# Reshaping a nanobody against a Roadblock/LAMTOR2 domain protein

The target is a Roadblock/LAMTOR2 domain-containing protein from an Armatimonadota bacterium. Its site consists of a glycine-rich strand, neighboring helices and loops, and the N-terminal segment.

Target sequence: MDSQDVDPREMIRRLRELALTVSPAEVGVPDDAGIWAVVMEIEVSGETATLVGMADGTASLYISSGGGIIGGGDHEVVRAAAQGLVEVAQRADTAAAEPVPDDLPYPAAGSVRFYFRSGALTTTAEVTEEEVADPSHSLHDVFASGHRLLEKLRLAVESQQADDS

Starting nanobody: EVQLVESGGGLVQAGGSLRLSCAASGFTVKNKDAYWYRQAPGKEREWVAAIYSGGSIDYADSVKGRFTISRDNSKNTVYLQMNSLKPEDTAVYYCNVVQNLGGGLRAFYWGQGTQVTVSS

Backbone model:
């Protein structure tokens, strides 16, 4: 797509937008599939981290300032964590999720925003970190699984840096 | 905090030299692919130079012989030495580092850019 555009922040915004809007047909998702992708966004030190986990084991992480991680379909640990996140979301009670506004909102500070991609339907929910950290919250297991995927991505980077020392 | 920060840009007369720095924090540049790109106003971003994880180096034809990419692992910094600068080298210069994590997984990092202006 447009990886040759103006600056890294715009490139990241476009990658995020693609993750939220790509058609299920373009990624080989059946019409009768449930949730096939989960996006979890959190604010970190004035920047947004956008985590994407897909049913095929692909994972992405975008940092709004211009960095990220992409791929992962053949990275065993990351693939398992991405698939796990989607499976957890498929079991979660997402009834409170609403249609996505056209402006594709980022989370407020102190909040987590989820997007759930189910066929061509995309829904979103925003909750405070304090609320969703409570194990009784309907999206707690999704939140915990998203953080597990983030941890596996971070460990993949860190294990490679330790090898390079 | 993970970041890349470019520095060393500025205004220079044609024929002059500048050294750009790309300092990494929160990760190491050792054994990673590092790139310089530039973008002039109204133009598409152009690849300039690469230093690969194995140490091999490549340049765009437009800068070959004038620019030198290097890496100093002790300072965790990638450099672009730019000599014999021409007005057409005027651009914002961006540093990019890519780390392969196996299984098709890649980490990538971009800096915010540093302006180079070459006057006649």

Every structure and outcome here is computed, and none is measured. Numbering runs sequentially along each chain, without an antibody scheme. Each variant carries substitutions in the nanobody and is compared with its parent, the best design so far.

## Leu105→Ile

Leu105 in CDR3 nestles among target residues including Ile69, His75, Val78 and Leu153. Does isoleucine improve or worsen binding?

It worsens predicted binding, and the parent stays. No reliable bound arrangement emerges, perhaps because branching nearer the backbone fits this patch poorly.

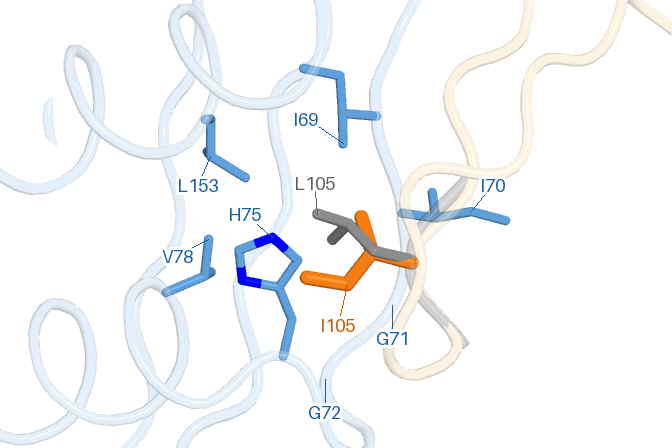
Leu105→Ile near target Ile69, His75 and Val78, with the old side chain gray, the new one orange and target residues blue. These views use one predicted model apiece and draw its polar contacts as dashes; the text counts only contacts that most of the models share.

## Tyr109→Trp

Tyr109 in CDR3 only grazes target Gly66, Gly67, Val157 and Gln161. Does the nanobody attach better with tryptophan?

Yes, it is predicted to, and this variant becomes the parent. Trp109 rests against target Val157, suggesting that the larger ring reaches this nonpolar helix surface more easily.

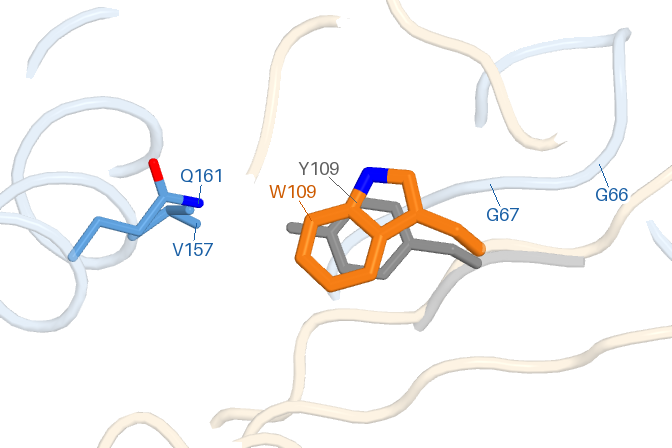
Tyr109→Trp with target Gly66, Gly67, Val157 and Gln161.

## Gly104→Asp + Phe108→Asp

In CDR3, Gly104 brushes target residues Ile70 to Gly72, while Phe108 lies against target Met11, Ile12 and Ile70. Would dropping this pair mean missing a better binder?

No, predicted binding declines sharply, and the pair is dropped. The complex becomes uncertain. A charge amid nonpolar side chains is a likely cause, though the two substitutions are not separated here.

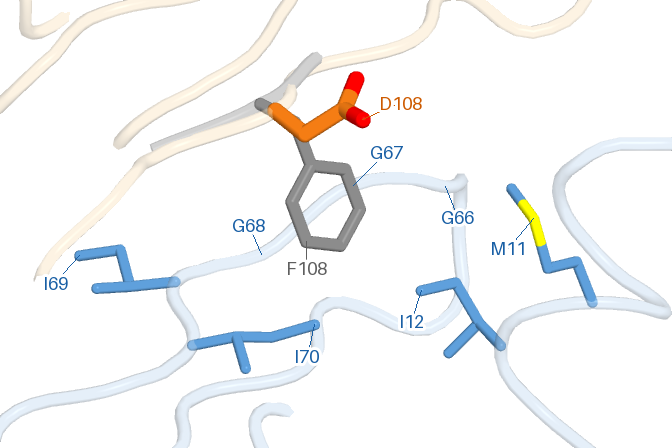
Phe108→Asp with target Met11, Ile12 and Gly66 to Ile70.

## Asn31→Phe + Gln99→Phe + Gly103→Thr

Asn31 in CDR1 hydrogen-bonds to target Asp164. In CDR3, Gln99 contacts target Gln160, and Gly103 skims target Asp74 and His75. Do these substitutions help or hurt binding?

They hurt it badly in the prediction, so the parent stands. With no dependable structure, lost polar contacts and a cramped loop are both possible explanations.

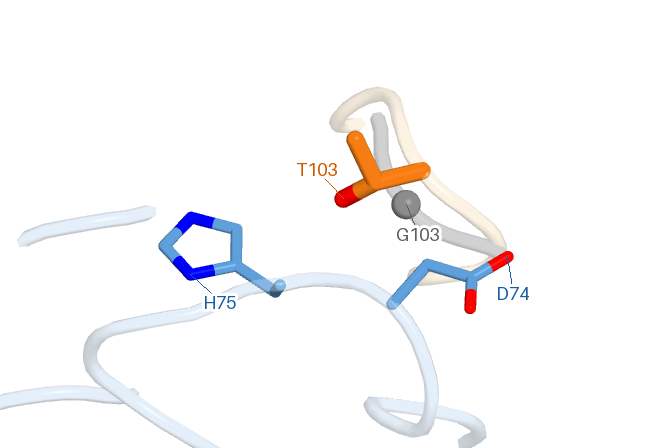
Gly103→Thr beside target Asp74 and His75.

## Lys30→His + Ala107→Asn

Lys30 in CDR1 hydrogen-bonds to the backbone of target Asp164, and Ala107 in CDR3 lightly touches target Gly68, Ile69 and Val157. Does this variant attach better?

No, it is expected to attach less well and is set aside. His30 keeps contact but loses the hydrogen bond. Asn107 meets target Ile69, while the binder's Trp109 loses its packing against target Val157. Either loss could contribute.

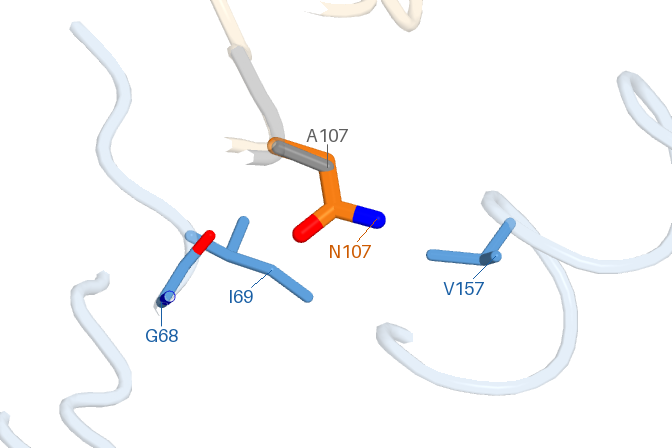
Ala107→Asn with target Gly68, Ile69 and Val157.

## Thr28→Asn

Thr28 in CDR1 makes glancing contact with target Gln161 and Asp164. Would skipping asparagine here mean missing a better binder?

No, predicted binding is about the same, and the parent stays. Asn28 still only grazes Gln161, so this position probably contributes little.

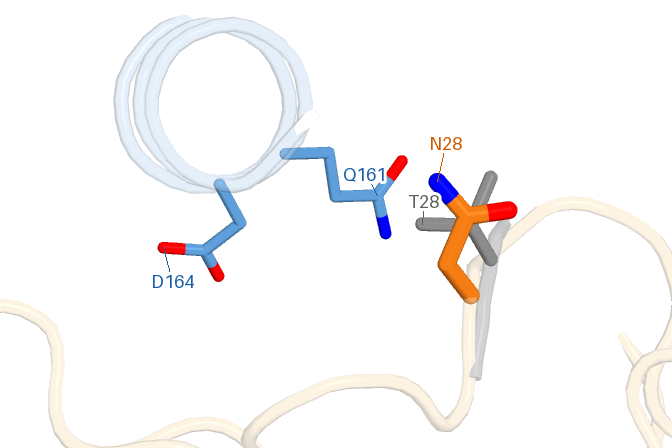
Thr28→Asn near target Gln161 and Asp164.

## Lys30→Asn + Gly102→Asn + Phe108→Lys

Lys30 bonds to target Asp164, Gly102 in CDR3 brushes target His75, and Phe108 sits against target Met11, Ile12 and Ile70. Does this trio improve or worsen binding?

It greatly worsens modelled binding and is discarded. The nanobody cannot be placed with confidence. Lysine in the ring's nonpolar surroundings is a plausible culprit, but the other substitutions may share the blame.

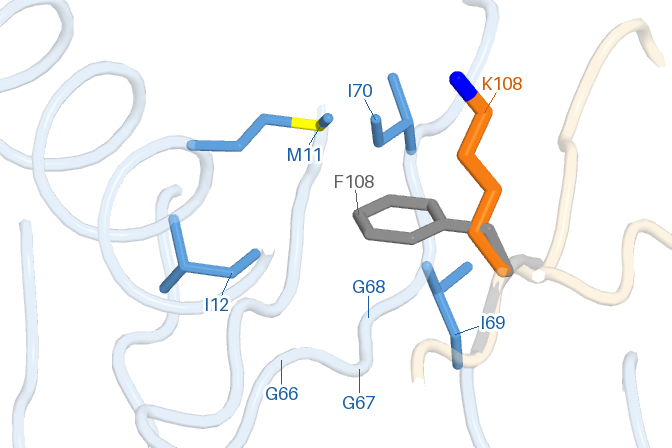
Phe108→Lys with target Met11, Ile12 and Gly66 to Ile70.

## Thr28→Asp

Thr28 lies at the fringe of the interface, by target Gln161 and Asp164. Does aspartate make the nanobody attach better?

No, it is predicted to attach about as before, so threonine stays. Asp28 just reaches Gln161, and small packing changes elsewhere seem to have little net effect.

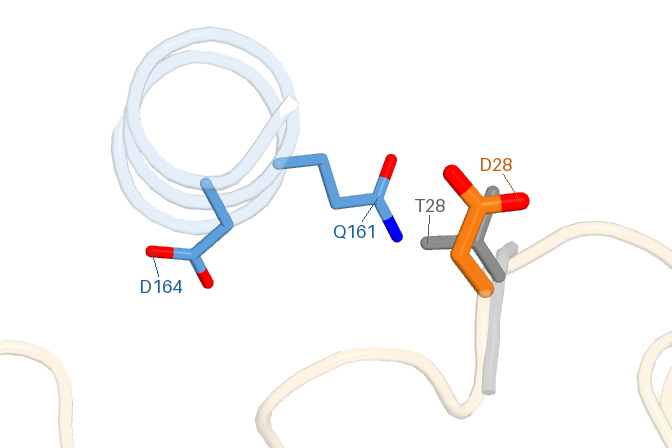
Thr28→Asp near target Gln161 and Asp164.

## Gly102→Pro + Gly104→Asp

Both glycines touch the target only lightly, Gly102 at His75 and Gly104 along Ile70 to Gly72. Would dropping this pair mean missing a better binder?

Yes, it is predicted to bind better and becomes the parent. Asp104 hydrogen-bonds to the backbone of target Gly72, Gly73 and Asp74, despite Asp74's like charge. Backbone NH groups in a loop can cradle a carboxylate, which may explain the fit. Pro102 makes little contact but may stiffen CDR3, so either substitution could contribute.

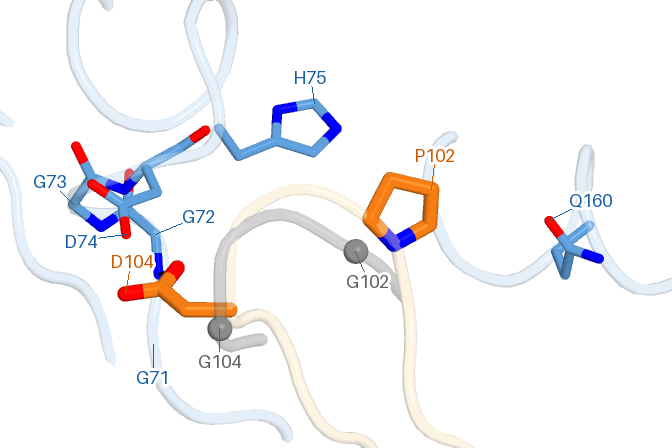
Gly102→Pro + Gly104→Asp with target Gly71 to His75 and Gln160.

## Phe108→Trp

Phe108 now contacts target Ile12, Gly67 and Gly68, and pairs with Gly68 backbone to backbone. Does tryptophan strengthen or weaken binding?

It weakens predicted binding, and the parent stays. Trp108 reaches target Leu15, Tyr62, Ile69 and Ile70 and bonds to Gly66. However, the binder's framework Trp110 loses its own backbone bond to Gly66 and its contact with target Met11. The larger ring may gain at its neighbor's expense.

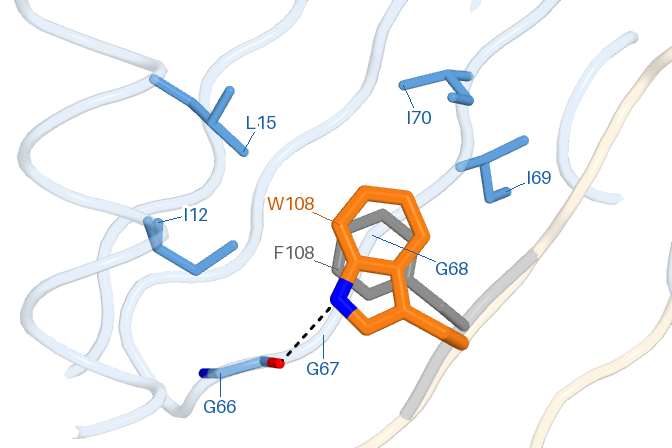
Phe108→Trp with target Ile12, Leu15 and Gly66 to Ile70.

## Phe108→Leu

The parent's Phe108 covers target Gly67 and Gly68 beside Ile12. Does the nanobody attach better with leucine?

No, computed binding is far weaker, and leucine is not kept. No trustworthy complex results. Hydrophobicity alone seems insufficient, perhaps because a flat ring lies better over exposed glycine backbone.

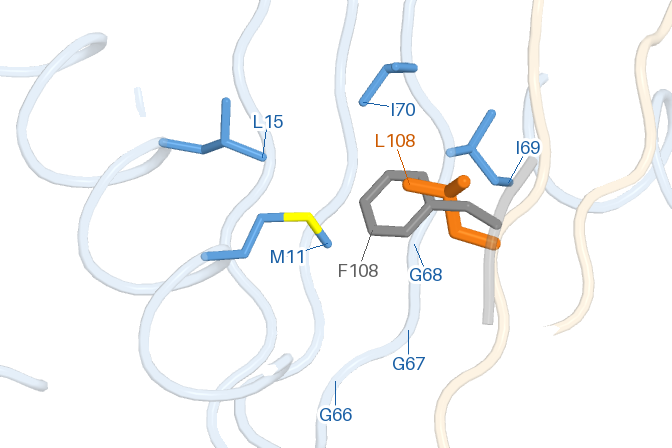
Phe108→Leu with target Met11, Leu15 and Gly66 to Ile70.

## Phe27→Leu + Phe108→Ser

Phe27 in CDR1 skims target Gln161, while Phe108 rests on target Ile12 and the glycine-rich strand. Would leaving this variant out cost us a better binder?

No, predicted binding falls steeply, so it goes. The binding geometry is uncertain. Losing the ring at 108 is the likelier cause, although Leu27 is not tested alone.

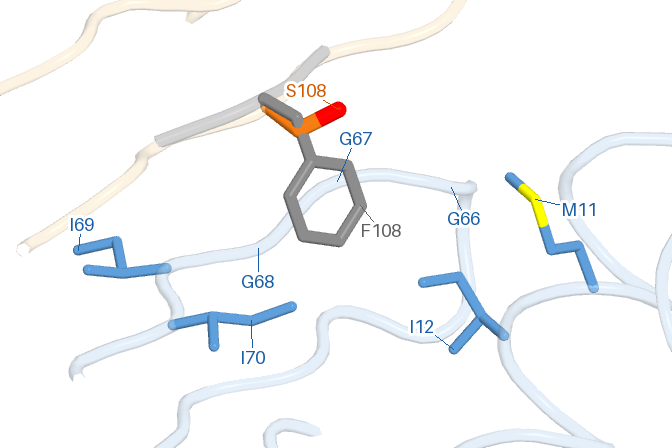
Phe108→Ser with target Met11, Ile12 and Gly66 to Ile70.

## Lys32→His + Arg106→Ile + Phe108→Trp

Lys32 in CDR1 grazes target Gln161. Arg106 in CDR3 leans on target Ile70 and pairs with its backbone, and Phe108 contacts target Ile12, Gly67 and Gly68. Does this combination improve or worsen binding?

It greatly improves predicted binding and becomes the parent. The nanobody shifts, and Trp108 spans target Met11, Ile12, Leu15, Tyr62 and Gly67 to Ile70. Ile106 keeps the backbone bond, while His32 makes no consistent contact. Framework Glu1, Val2 and Tyr37 gain contacts with target Glu158, Val157 and Val6, respectively, though some packing elsewhere is lost.

Since Trp108 alone is unfavorable, His32, Ile106 or both must matter, possibly by permitting a placement that accommodates the larger ring.

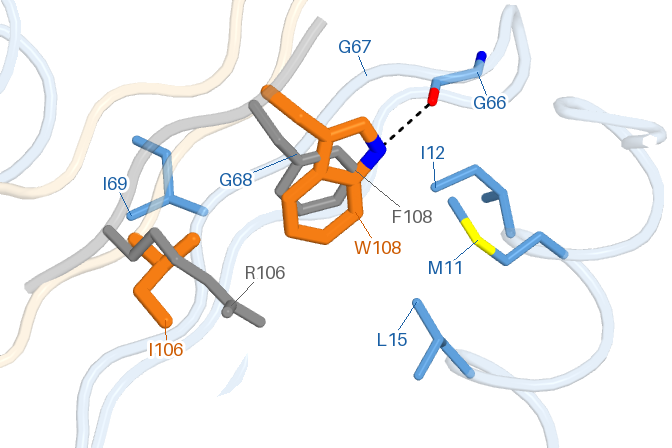
Arg106→Ile + Phe108→Trp with target Met11, Ile12, Leu15 and Gly66 to Ile69.

## Asp104→Leu

In the shifted parent, Asp104 sits near the like-charged target Asp74. Does the nanobody attach better with uncharged leucine?

No, it is predicted to attach much less well, so aspartate stays. Leu104 merely brushes the target, and the binder's Glu1, Val2 and Trp47 lose contacts with target Glu158, Val157 and Gln4. Local contacts don't explain so large a drop; aspartate may help hold the overall placement.

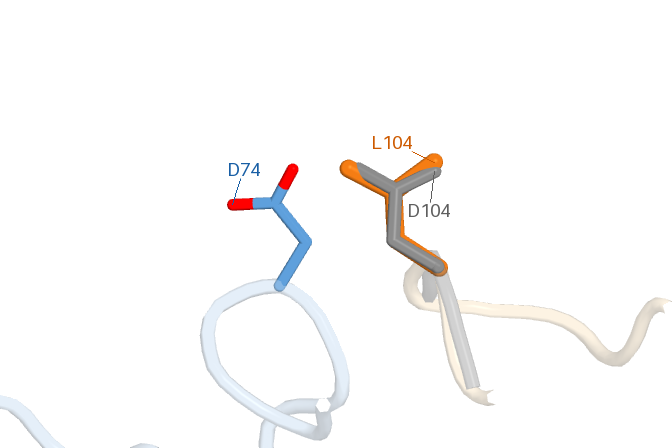
Asp104→Leu beside target Asp74.

## Gly26→Arg

Gly26 in CDR1 lightly touches target Val157 and Glu158. Would passing over arginine mean missing a better binder?

No, expected binding is about the same, and the parent stays. Arg26 forms a salt bridge with target Glu158 but also approaches target Arg154. That repulsion, plus lost packing by the binder's Val2 and Trp108, may cancel the gain.

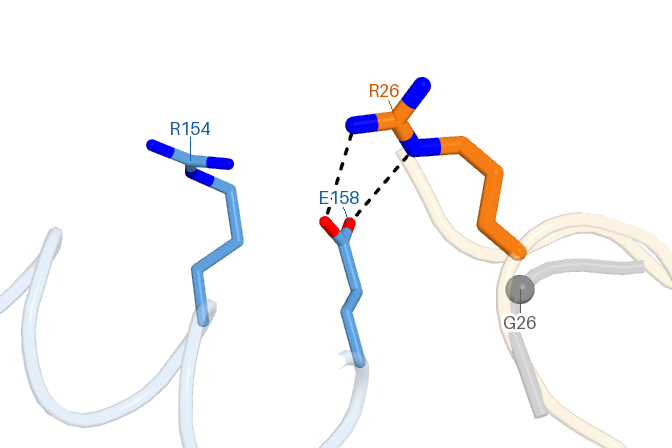
Gly26→Arg with target Arg154 and Glu158.

## What this target wants

The best design carries Lys32→His + Gly102→Pro + Gly104→Asp + Arg106→Ile + Phe108→Trp + Tyr109→Trp. It is predicted to bind far better than the starting nanobody, with a confidently modelled interface.

Final sequence: EVQLVESGGGLVQAGGSLRLSCAASGFTVKNHDAYWYRQAPGKEREWVAAIYSGGSIDYADSVKGRFTISRDNSKNTVYLQMNSLKPEDTAVYYCNVVQNLPGDLIAWWWGQGTQVTVSS

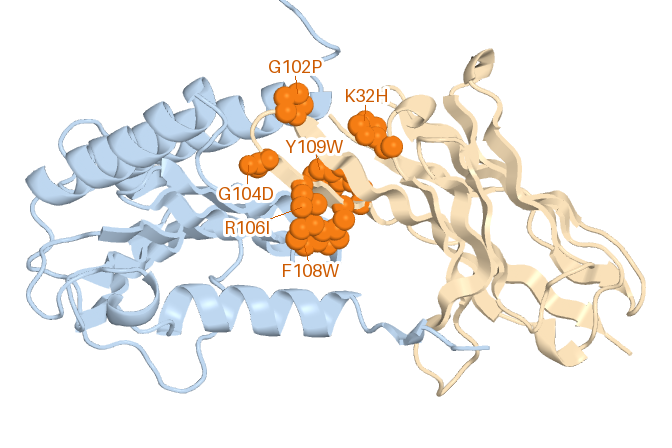
The final complex, with the target pale blue, the binder pale orange and the substituted side chains as orange spheres.

The predictions favor a CDR3 whose backbone at 106 and 108 pairs with target Ile70 and Gly68. Framework Tyr37, Arg45, Trp47 and Trp110 support it by holding the target's N-terminal region.

Binder position 108 appears to need an aromatic ring, with tryptophan favored in company with His32 and Ile106 but not alone. The predictions also prefer tryptophan at 109 against target Val157, leucine over isoleucine at 105, and aspartate over leucine at 104, in a loop carrying Pro102.

They argue against charged, small or aliphatic side chains at 108, and against making 104 hydrophobic just because a like charge is nearby. At the CDR1 fringe, the substitutions tried at 26 and 28 bring no predicted gain, even with a new salt bridge.